# What does this DUF6916 domain want from a binder?

The target is a DUF6916 domain-containing protein, and the binder is an 81-residue minibinder.

Target sequence: MDLLTLEHFAGCVDETFAADLDGMRVDFVLVEARALPGARADAPRAPFSLLFRNAAPILFPQQTFPMRHARVGEVGIFLVPIAQERAGFLYQAVFT

Starting binder, the first template: MSELEEALEEFEELMERLEEEGDDEGVKVAEHIFYNYEVGDERNRRDALNILKFFLKRFADDPEKTEILKKFRKAIKAAMQ

Predicted starting complex, target first:
Amino acid sequence: MDLLTLEHFAGCVDETFAADLDGMRVDFVLVEARALPGARADAPRAPFSLLFRNAAPILFPQQTFPMRHARVGEVGIFLVPIAQERAGFLYQAVFT
Amino acid sequence: MSELEEALEEFEELMERLEEEGDDEGVKVAEHIFYNYEVGDERNRRDALNILKFFLKRFADDPEKTEILKKFRKAIKAAMQ
Repeated sequence: MDLLTLEHFAGCVDETFAADLDGMRVDFVLVEARALPGARADAPRAPFSLLFRNAAPILFPQQTFPMRHARVGEVGIFLVPIAQERAGFLYQAVFT
Repeated sequence: MSELEEALEEFEELMERLEEEGDDEGVKVAEHIFYNYEVGDERNRRDALNILKFFLKRFADDPEKTEILKKFRKAIKAAMQ
């Protein structure tokens, strides 16, 4: 099983990842995939962050969302709310 | 000890307390904040400040934890000038 890397997500910006929250579909649009500083040769993966947007007027608390995407497949992503927008919220994931 | 060093020490003690309390999600968010702070660039430090604002809501009924989080947020802002 391969580690998720920035390359897995970089081509999916502006695409929807569908999460299932107890049978409710919650759509997160990937709006940014960004390399983070501090890559180390002895680390299994270069660090990166993802920003997701959900347009619902409800703040989802931080949790691991089971997501599906056509190319990435099924992945659990821990998201933390980071900003309120005019319509909805932004959430950050960090992979180290 | 500087204001930032004191605030960071208290934040690290909060992380340990959350772990002892079994607040696994709280620990994960605190680690997330700390990583953004430790990266040290302006954007990631601003991200830490933004996440702290939301994290404060988790502890609205806990003035001790809220004070620690507010102090850390204030200290990061001051250090960024």

Every structure, contact and effect on binding described here is computed by a model; none is measured.

## 1. N44Y on helix 3

What happens when Asn44, a small polar residue hydrogen-bonded to the target's Arg34, becomes Tyr? Predicted affinity falls sharply, and the template stays as it is. On paper, the new side chain does plenty: Tyr44 keeps a hydrogen bond to Arg34, adds one to the target's Ser49, and lies against Arg34 and Leu36. Nearby, the binder's Asn50 gains a hydrogen bond to the backbone of the target's Ile82, while the binder's Asp47 loses its contact with Ile82. The larger ring may disturb its surroundings, but the contacts alone don't account for so large a drop.

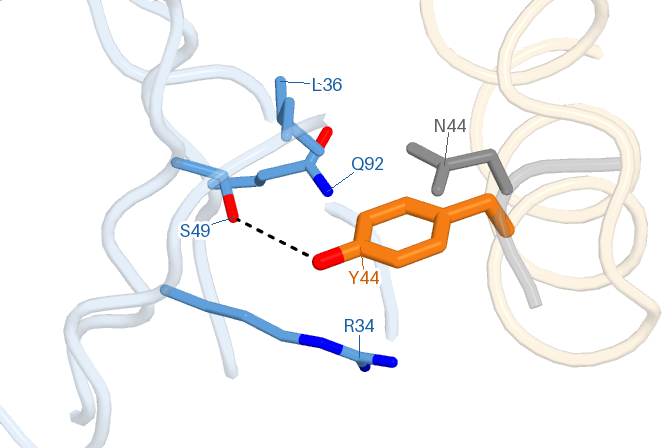
Close-up of N44Y, with the old side chain in gray, the new one in orange and the target's Arg34, Leu36, Ser49 and Gln92 in blue. Each close-up shows one of several predicted models, with close polar atoms joined by dashes; the discussion ignores those that don't recur across predictions.

## 2. V29I on helix 2

Val29 touches the target's Gln62, Phe78 and Val80. What does one extra carbon do here? The substitution V29I is expected to hurt badly, so Val29 stays. Ile29 keeps only Gln62 and loses both hydrophobic neighbors, Phe78 and Val80. The binder's Asp47 also loses its contact with the target's Ile82. A likely reading is that the slightly larger side chain doesn't fit the space that Val fills.

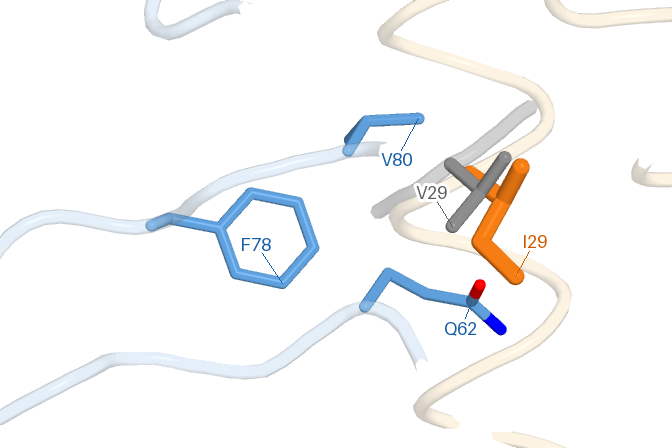
Close-up of V29I beside the target's Gln62, Phe78 and Val80.

## 3. H32I on helix 2

His32 sits among the target's Val80, Gln92, Ala93 and Val94, with a hydrogen bond to Gln92. Can a purely hydrophobic side chain take its place? The predicted effect of H32I is positive, and Ile32 joins the template. The hydrogen bond goes, along with the contacts to Gln92 and Ala93, but Ile32 keeps Val80 and Val94 and gains Phe78. The binder's Glu25 now also reaches the target's Gln63 and Phe78. The gain probably reflects a greasy side chain meeting a mostly greasy patch.

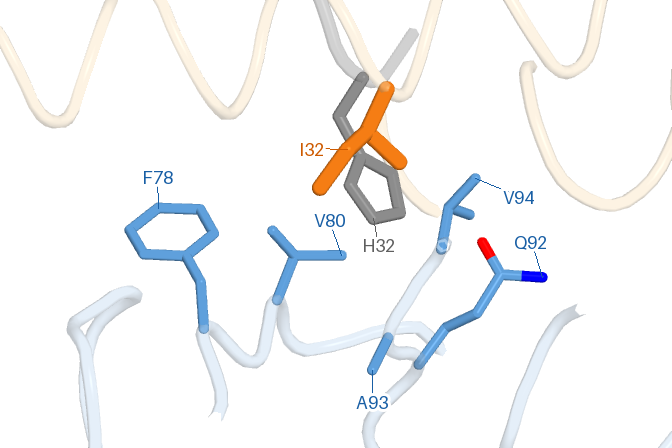
Close-up of H32I with the target's Phe78, Val80, Gln92, Ala93 and Val94.

## 4. I51S on helix 3

Ile51 rests against the target's Val80 and Ile82. How much does that hydrophobic contact matter? With I51S, predicted affinity falls, and Ile51 is kept. Ser51 makes only faint contact with Val80, Pro81, Ile82 and Gln92. Ser is smaller and more polar than Ile, so it plausibly leaves this hydrophobic spot poorly filled.

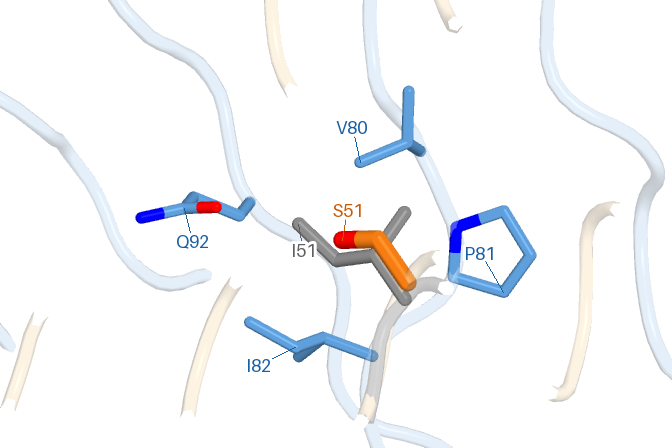
Close-up of I51S near the target's Val80, Pro81, Ile82 and Gln92.

## 5. Y35P on helix 2

Tyr35 lies against the target's Leu36, Val94 and Thr96. Could Pro stand in for it? Y35P is expected to hurt a great deal, and the template keeps Tyr35. The model can't place Pro35 reliably, so there are no new contacts to weigh against the lost ones. Pro is a poor fit inside a helix, which suggests that the damage may reach beyond this one side chain.

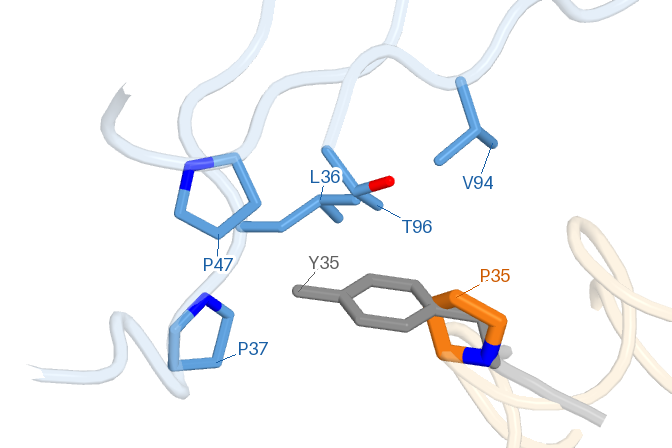
Close-up of Y35P and the target's Leu36, Pro37, Pro47, Val94 and Thr96.

## 6. I32F on helix 2

Ile32 now touches the target's Phe78, Val80 and Val94. Would a larger, aromatic side chain do more at this position? The predicted effect of I32F is strongly negative, and Ile32 remains. Phe32 keeps all three contacts and even adds Ala93, so the contact list gives no warning. Phe is bulkier than Ile, and crowding is a possible cause, though the contacts don't show it.

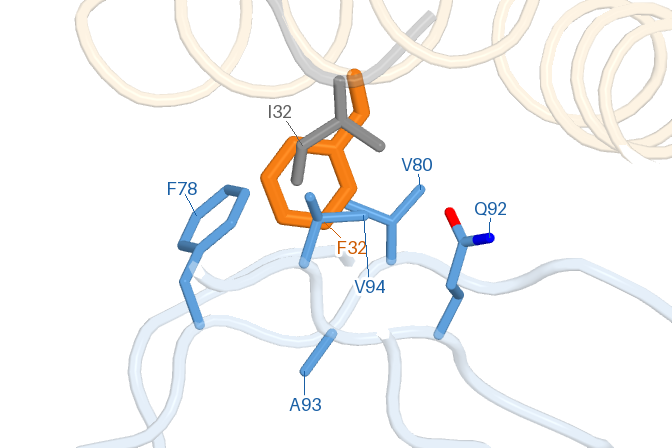
Close-up of I32F among the target's Phe78, Val80, Gln92, Ala93 and Val94.

## 7. F54V on helix 3

Phe54 has the widest hydrophobic reach in the binder, touching the target's Leu59, Pro81, Ile82, Ala83 and Phe89. Is a smaller hydrophobic residue enough? Predicted affinity drops steeply with F54V, so Phe54 stays in place. Val54 has no dependable position in the model. Val is hydrophobic too, so the loss more likely comes from missing size, or the missing aromatic ring, than from a change in polarity.

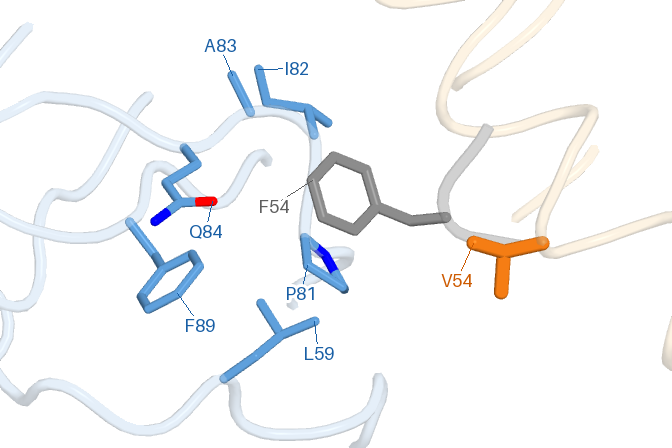
Close-up of F54V facing the target's Leu59, Pro81, Ile82, Ala83, Gln84 and Phe89.

## 8. N36H on helix 2

Asn36 forms a hydrogen bond with the target's Gln92. What if His takes over? N36H is expected to help, and His36 enters the template. The hydrogen bond to Gln92 survives the change. Around it, the binder's Glu25 trades the target's Gln63 for Gln62, and Arg58 picks up Gln62, while Ile32 loses Val80 and Tyr35 loses Val94. His can keep the polar contact with a larger side chain, but these mixed shifts don't really explain the gain.

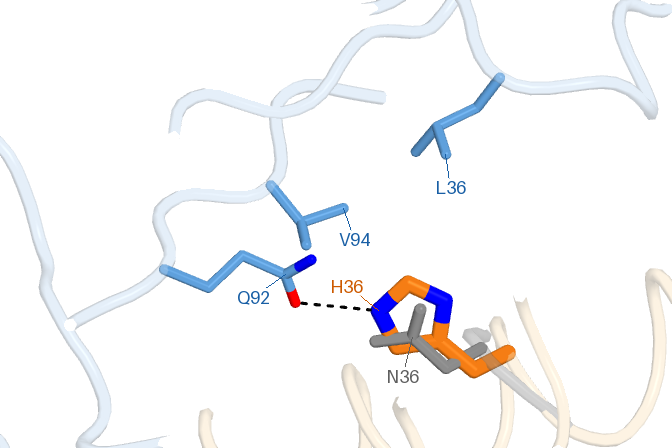
Close-up of N36H by the target's Leu36, Gln92 and Val94.

## 9. E25D/V29A on helix 2, with R58Y on helix 3

Three binder residues that touch the target's Gln62 change together: Glu25 to Asp, Val29 to Ala and Arg58 to Tyr. How does the set fare? Predicted affinity rises, and all three substitutions are carried forward. Asp25 keeps Gln62 and Phe78. Ala29 keeps Gln62 but gives up Phe78 and Val80. Tyr58 holds Gln62 and adds the target's Pro61, and the binder's Phe55 now meets Gln62 as well. The aromatic contact with Pro61 may contribute, but the trial can't say which substitution deserves the credit.

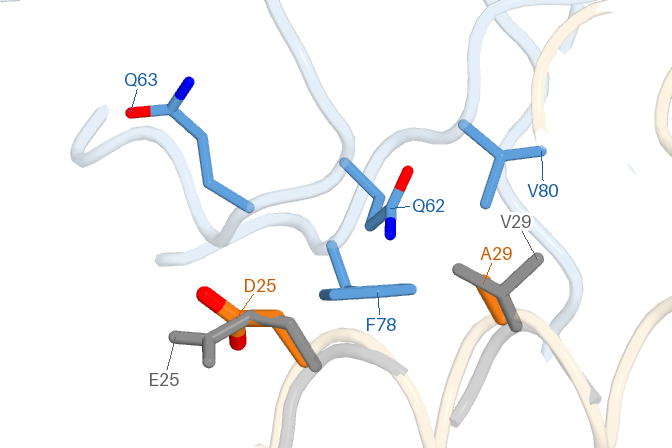
Close-up of E25D and V29A with the target's Gln62, Gln63, Phe78 and Val80.

## 10. I51W/K57I/Y58T on helix 3

Here Ile51 becomes Trp, Lys57 becomes Ile and Tyr58 becomes Thr. Before the change, Ile51 touches the target's Val80 and Ile82, Tyr58 touches Pro61 and Gln62, and Lys57 has no steady contact. Can the interface absorb all three? The predicted effect is strongly negative, and none is kept. The model places none of the new side chains with confidence. Trp is much larger than Ile, so crowding at position 51 is one possibility, but the three effects can't be separated.

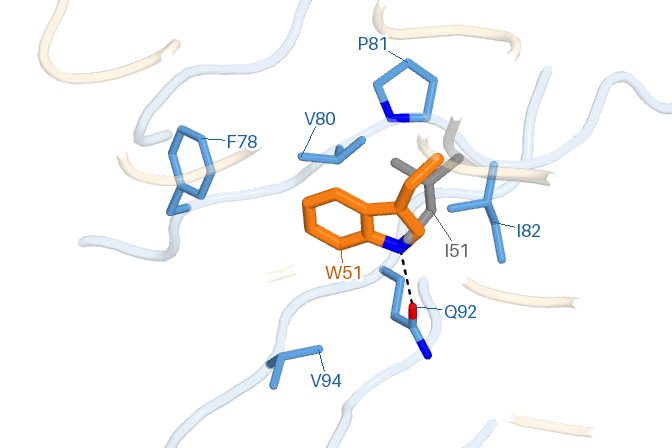
Close-up of I51W around the target's Phe78, Val80, Pro81, Ile82, Gln92 and Val94.

## 11. Y58D on helix 3

Does position 58 need its aromatic ring? With Y58D, predicted affinity hardly moves, and the template keeps Tyr58. Asp58 gives up the contact with the target's Pro61 but forms a hydrogen bond with Gln62. The binder's Asp25 and Phe55 both lose their contacts with Gln62. A polar contact with a polar residue may offset what the ring provided.

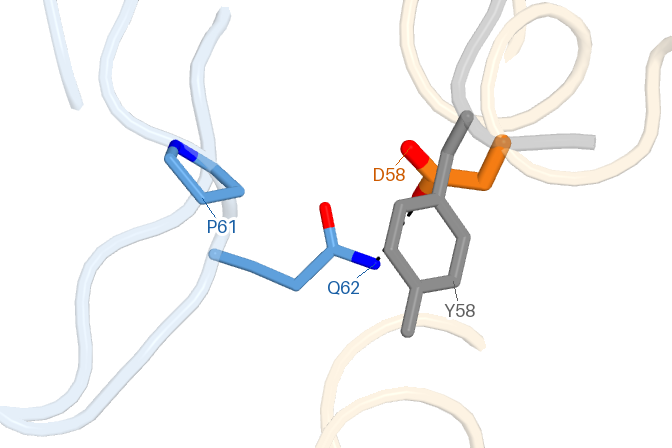
Close-up of Y58D next to the target's Pro61 and Gln62.

## 12. I32F on helix 2, with R43W/N50M on helix 3

Phe is tried again at position 32, now alongside Arg43 to Trp and Asn50 to Met. What does the combination do? It is expected to hurt, and the template is unchanged. Phe32 touches the target's Phe78, Val80, Ala93 and Val94, and Met50 keeps Asn50's contact with Ile82. Trp43, however, only grazes the target's Arg34, and Arg43's salt bridge with Glu32 is gone. Losing that charge pairing may contribute, though the trial can't isolate it from the other two substitutions.

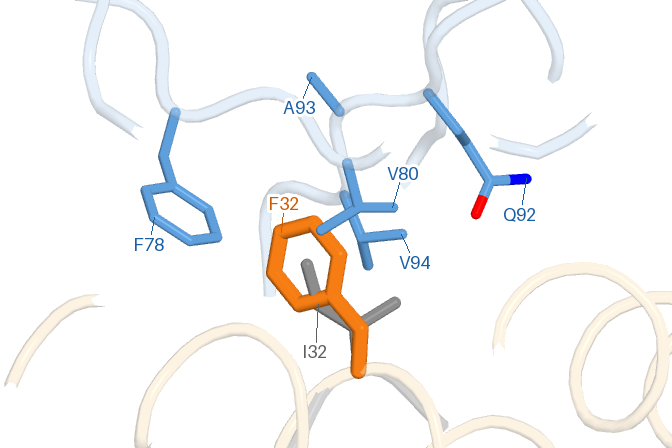
Close-up of I32F against the target's Phe78, Val80, Gln92, Ala93 and Val94.

## 13. H36V on helix 2

Is the hydrogen bond from His36 to the target's Gln92 essential? H36V leaves predicted affinity about level, and His36 stays. Val36 loses the bond and has only a slight contact with Val94. The binder's Tyr35 loses Leu36 and its hydrogen bond to the backbone of Pro37, and Asp47 loses its hydrogen bond to Gln92. In return, Ala29 gains Phe78, Ile32 regains Val80, and Asn44 bonds to Arg34. These gains may balance the losses.

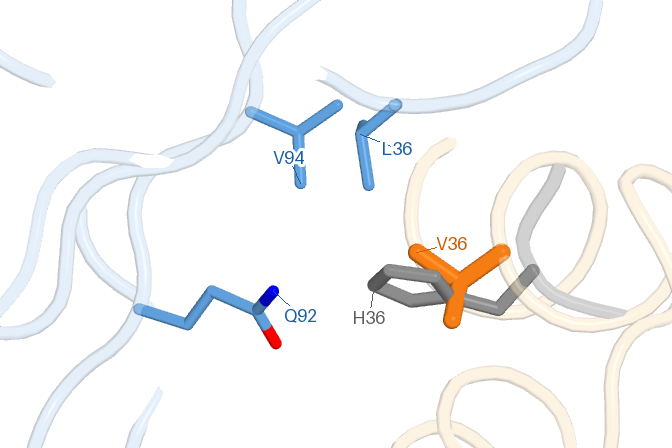
Close-up of H36V near the target's Leu36, Gln92 and Val94.

## 14. V39I on helix 2

Val39 rests against the target's Pro37. Does a slightly larger hydrophobic side chain improve on it? V39I makes no real difference to the prediction, and Val39 is retained. Ile39 keeps the Pro37 contact. Elsewhere, the binder's Ile32 gains the target's Val80, while Tyr35 loses its hydrogen bond to Pro37's backbone. Val and Ile are chemically close, which fits the flat result.

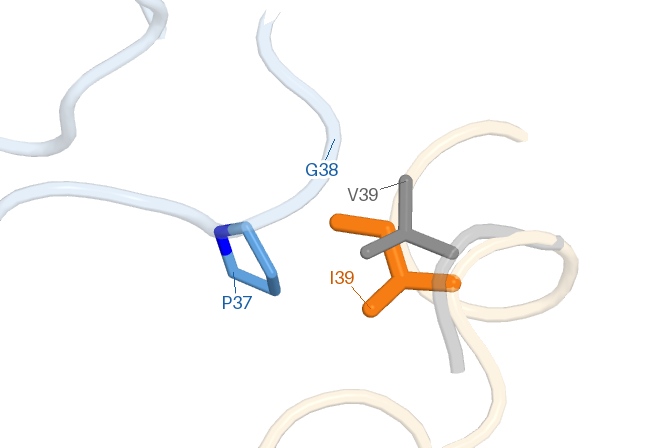
Close-up of V39I at the target's Pro37 and Gly38.

## 15. F55Y on helix 3

Phe55 touches the target's Gln62. What does adding a hydroxyl group do? For F55Y, the predicted change is negligible, and the template holds. Tyr55 keeps the same contact and gains no other. The aromatic ring is common to both residues, and that may be all this spot uses.

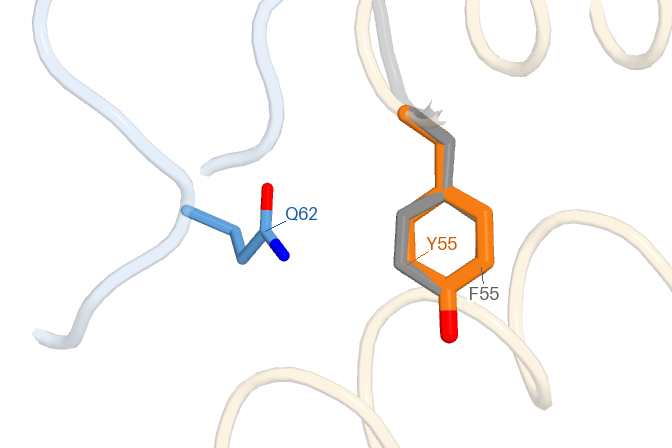
Close-up of F55Y beside the target's Gln62.

## 16. Y35Q on helix 2

Position 35 returns, this time with a flexible polar side chain. Can Gln replace Tyr35, which touches the target's Leu36 and Thr96 and hydrogen-bonds to the backbone of Pro37? Y35Q is predicted to bind about as well as the template, which keeps Tyr35. Gln35 makes only light contact with Leu36, Val94 and Thr96. The ring therefore seems dispensable, and since Gln suits a helix far better than Pro, the earlier failure of Y35P looks more like a backbone problem.

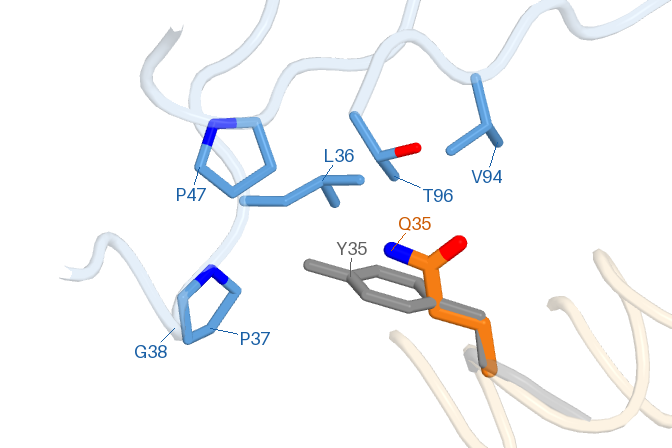
Close-up of Y35Q with the target's Leu36, Pro37, Gly38, Pro47, Val94 and Thr96.

## 17. K28W on helix 2

Lys28 lies along the target's Phe78. Would an aromatic partner suit that ring better? K28W brings no clear change in predicted affinity, and Lys28 stays. Trp28 touches Phe78 just as Lys28 does. Both side chains are long enough to cover the ring, which may be why the swap matters so little.

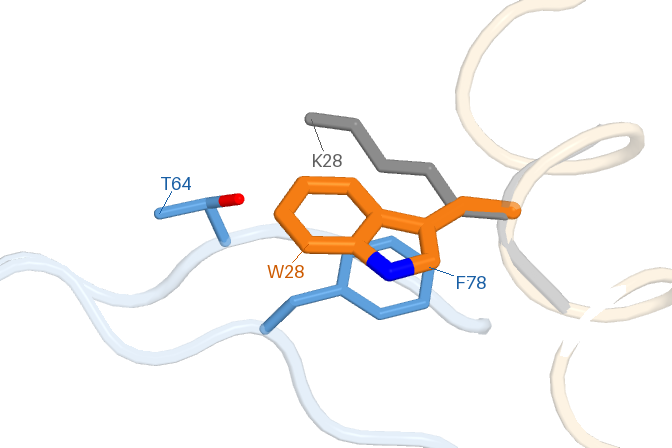
Close-up of K28W by the target's Thr64 and Phe78.

## The best design

The best design is the template as it stands after trial 9, carrying H32I, N36H, E25D, V29A and R58Y. Its predicted affinity is far better than the starting binder's.

Final binder sequence: MSELEEALEEFEELMERLEEEGDDDGVKAAEIIFYHYEVGDERNRRDALNILKFFLKYFADDPEKTEILKKFRKAIKAAMQ

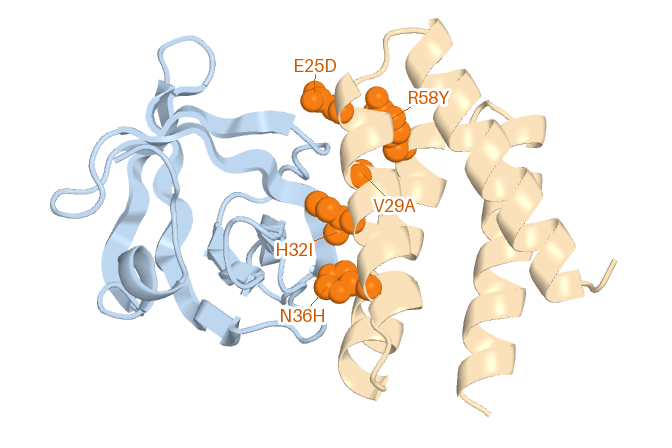
The whole final complex, with the target in pale blue, the binder in pale orange and the side chains that differ from the start as orange spheres.

## What this target wants from a binder

The predictions favor a hydrophobic core with closely matched sizes. On helix 3, position 54 wants a large aromatic: Phe54 reaches the target's Leu59, Pro81, Ile82, Ala83 and Phe89, and Val is a poor substitute. Position 51 favors Ile against Val80 and Ile82. Ser is predicted to be worse there, and Trp appears only in a failed combination.

On helix 2, position 32 favors Ile over His. Phe fares badly there alone, and again in a combination, despite touching more of the target. Position 29 sits in a tight spot: Ile hurts, while Ala is accepted as part of a successful set.

Around this core, charge pairing looks worth keeping. Arg43 pairs with the target's Glu32 and Asp47 with Arg34, although Arg43 is tested only in company and Asp47 never. Asn44 is best left small and polar, since Tyr is expected to cost a lot.

Other positions are more forgiving. At 28, 39, 55 and 58, the single substitutions tried on the later template change little. Position 36 improves from Asn to His, yet Val does about as well as His, so the hydrogen bond to Gln92 doesn't look essential. Position 35 accepts Gln but not Pro.

The main things to avoid are Pro within the helix, extra bulk at 29 and 32, and lost hydrophobic size at 51 and 54. A longer contact list is no guarantee: N44Y and I32F both add contacts, and both are predicted to bind far worse.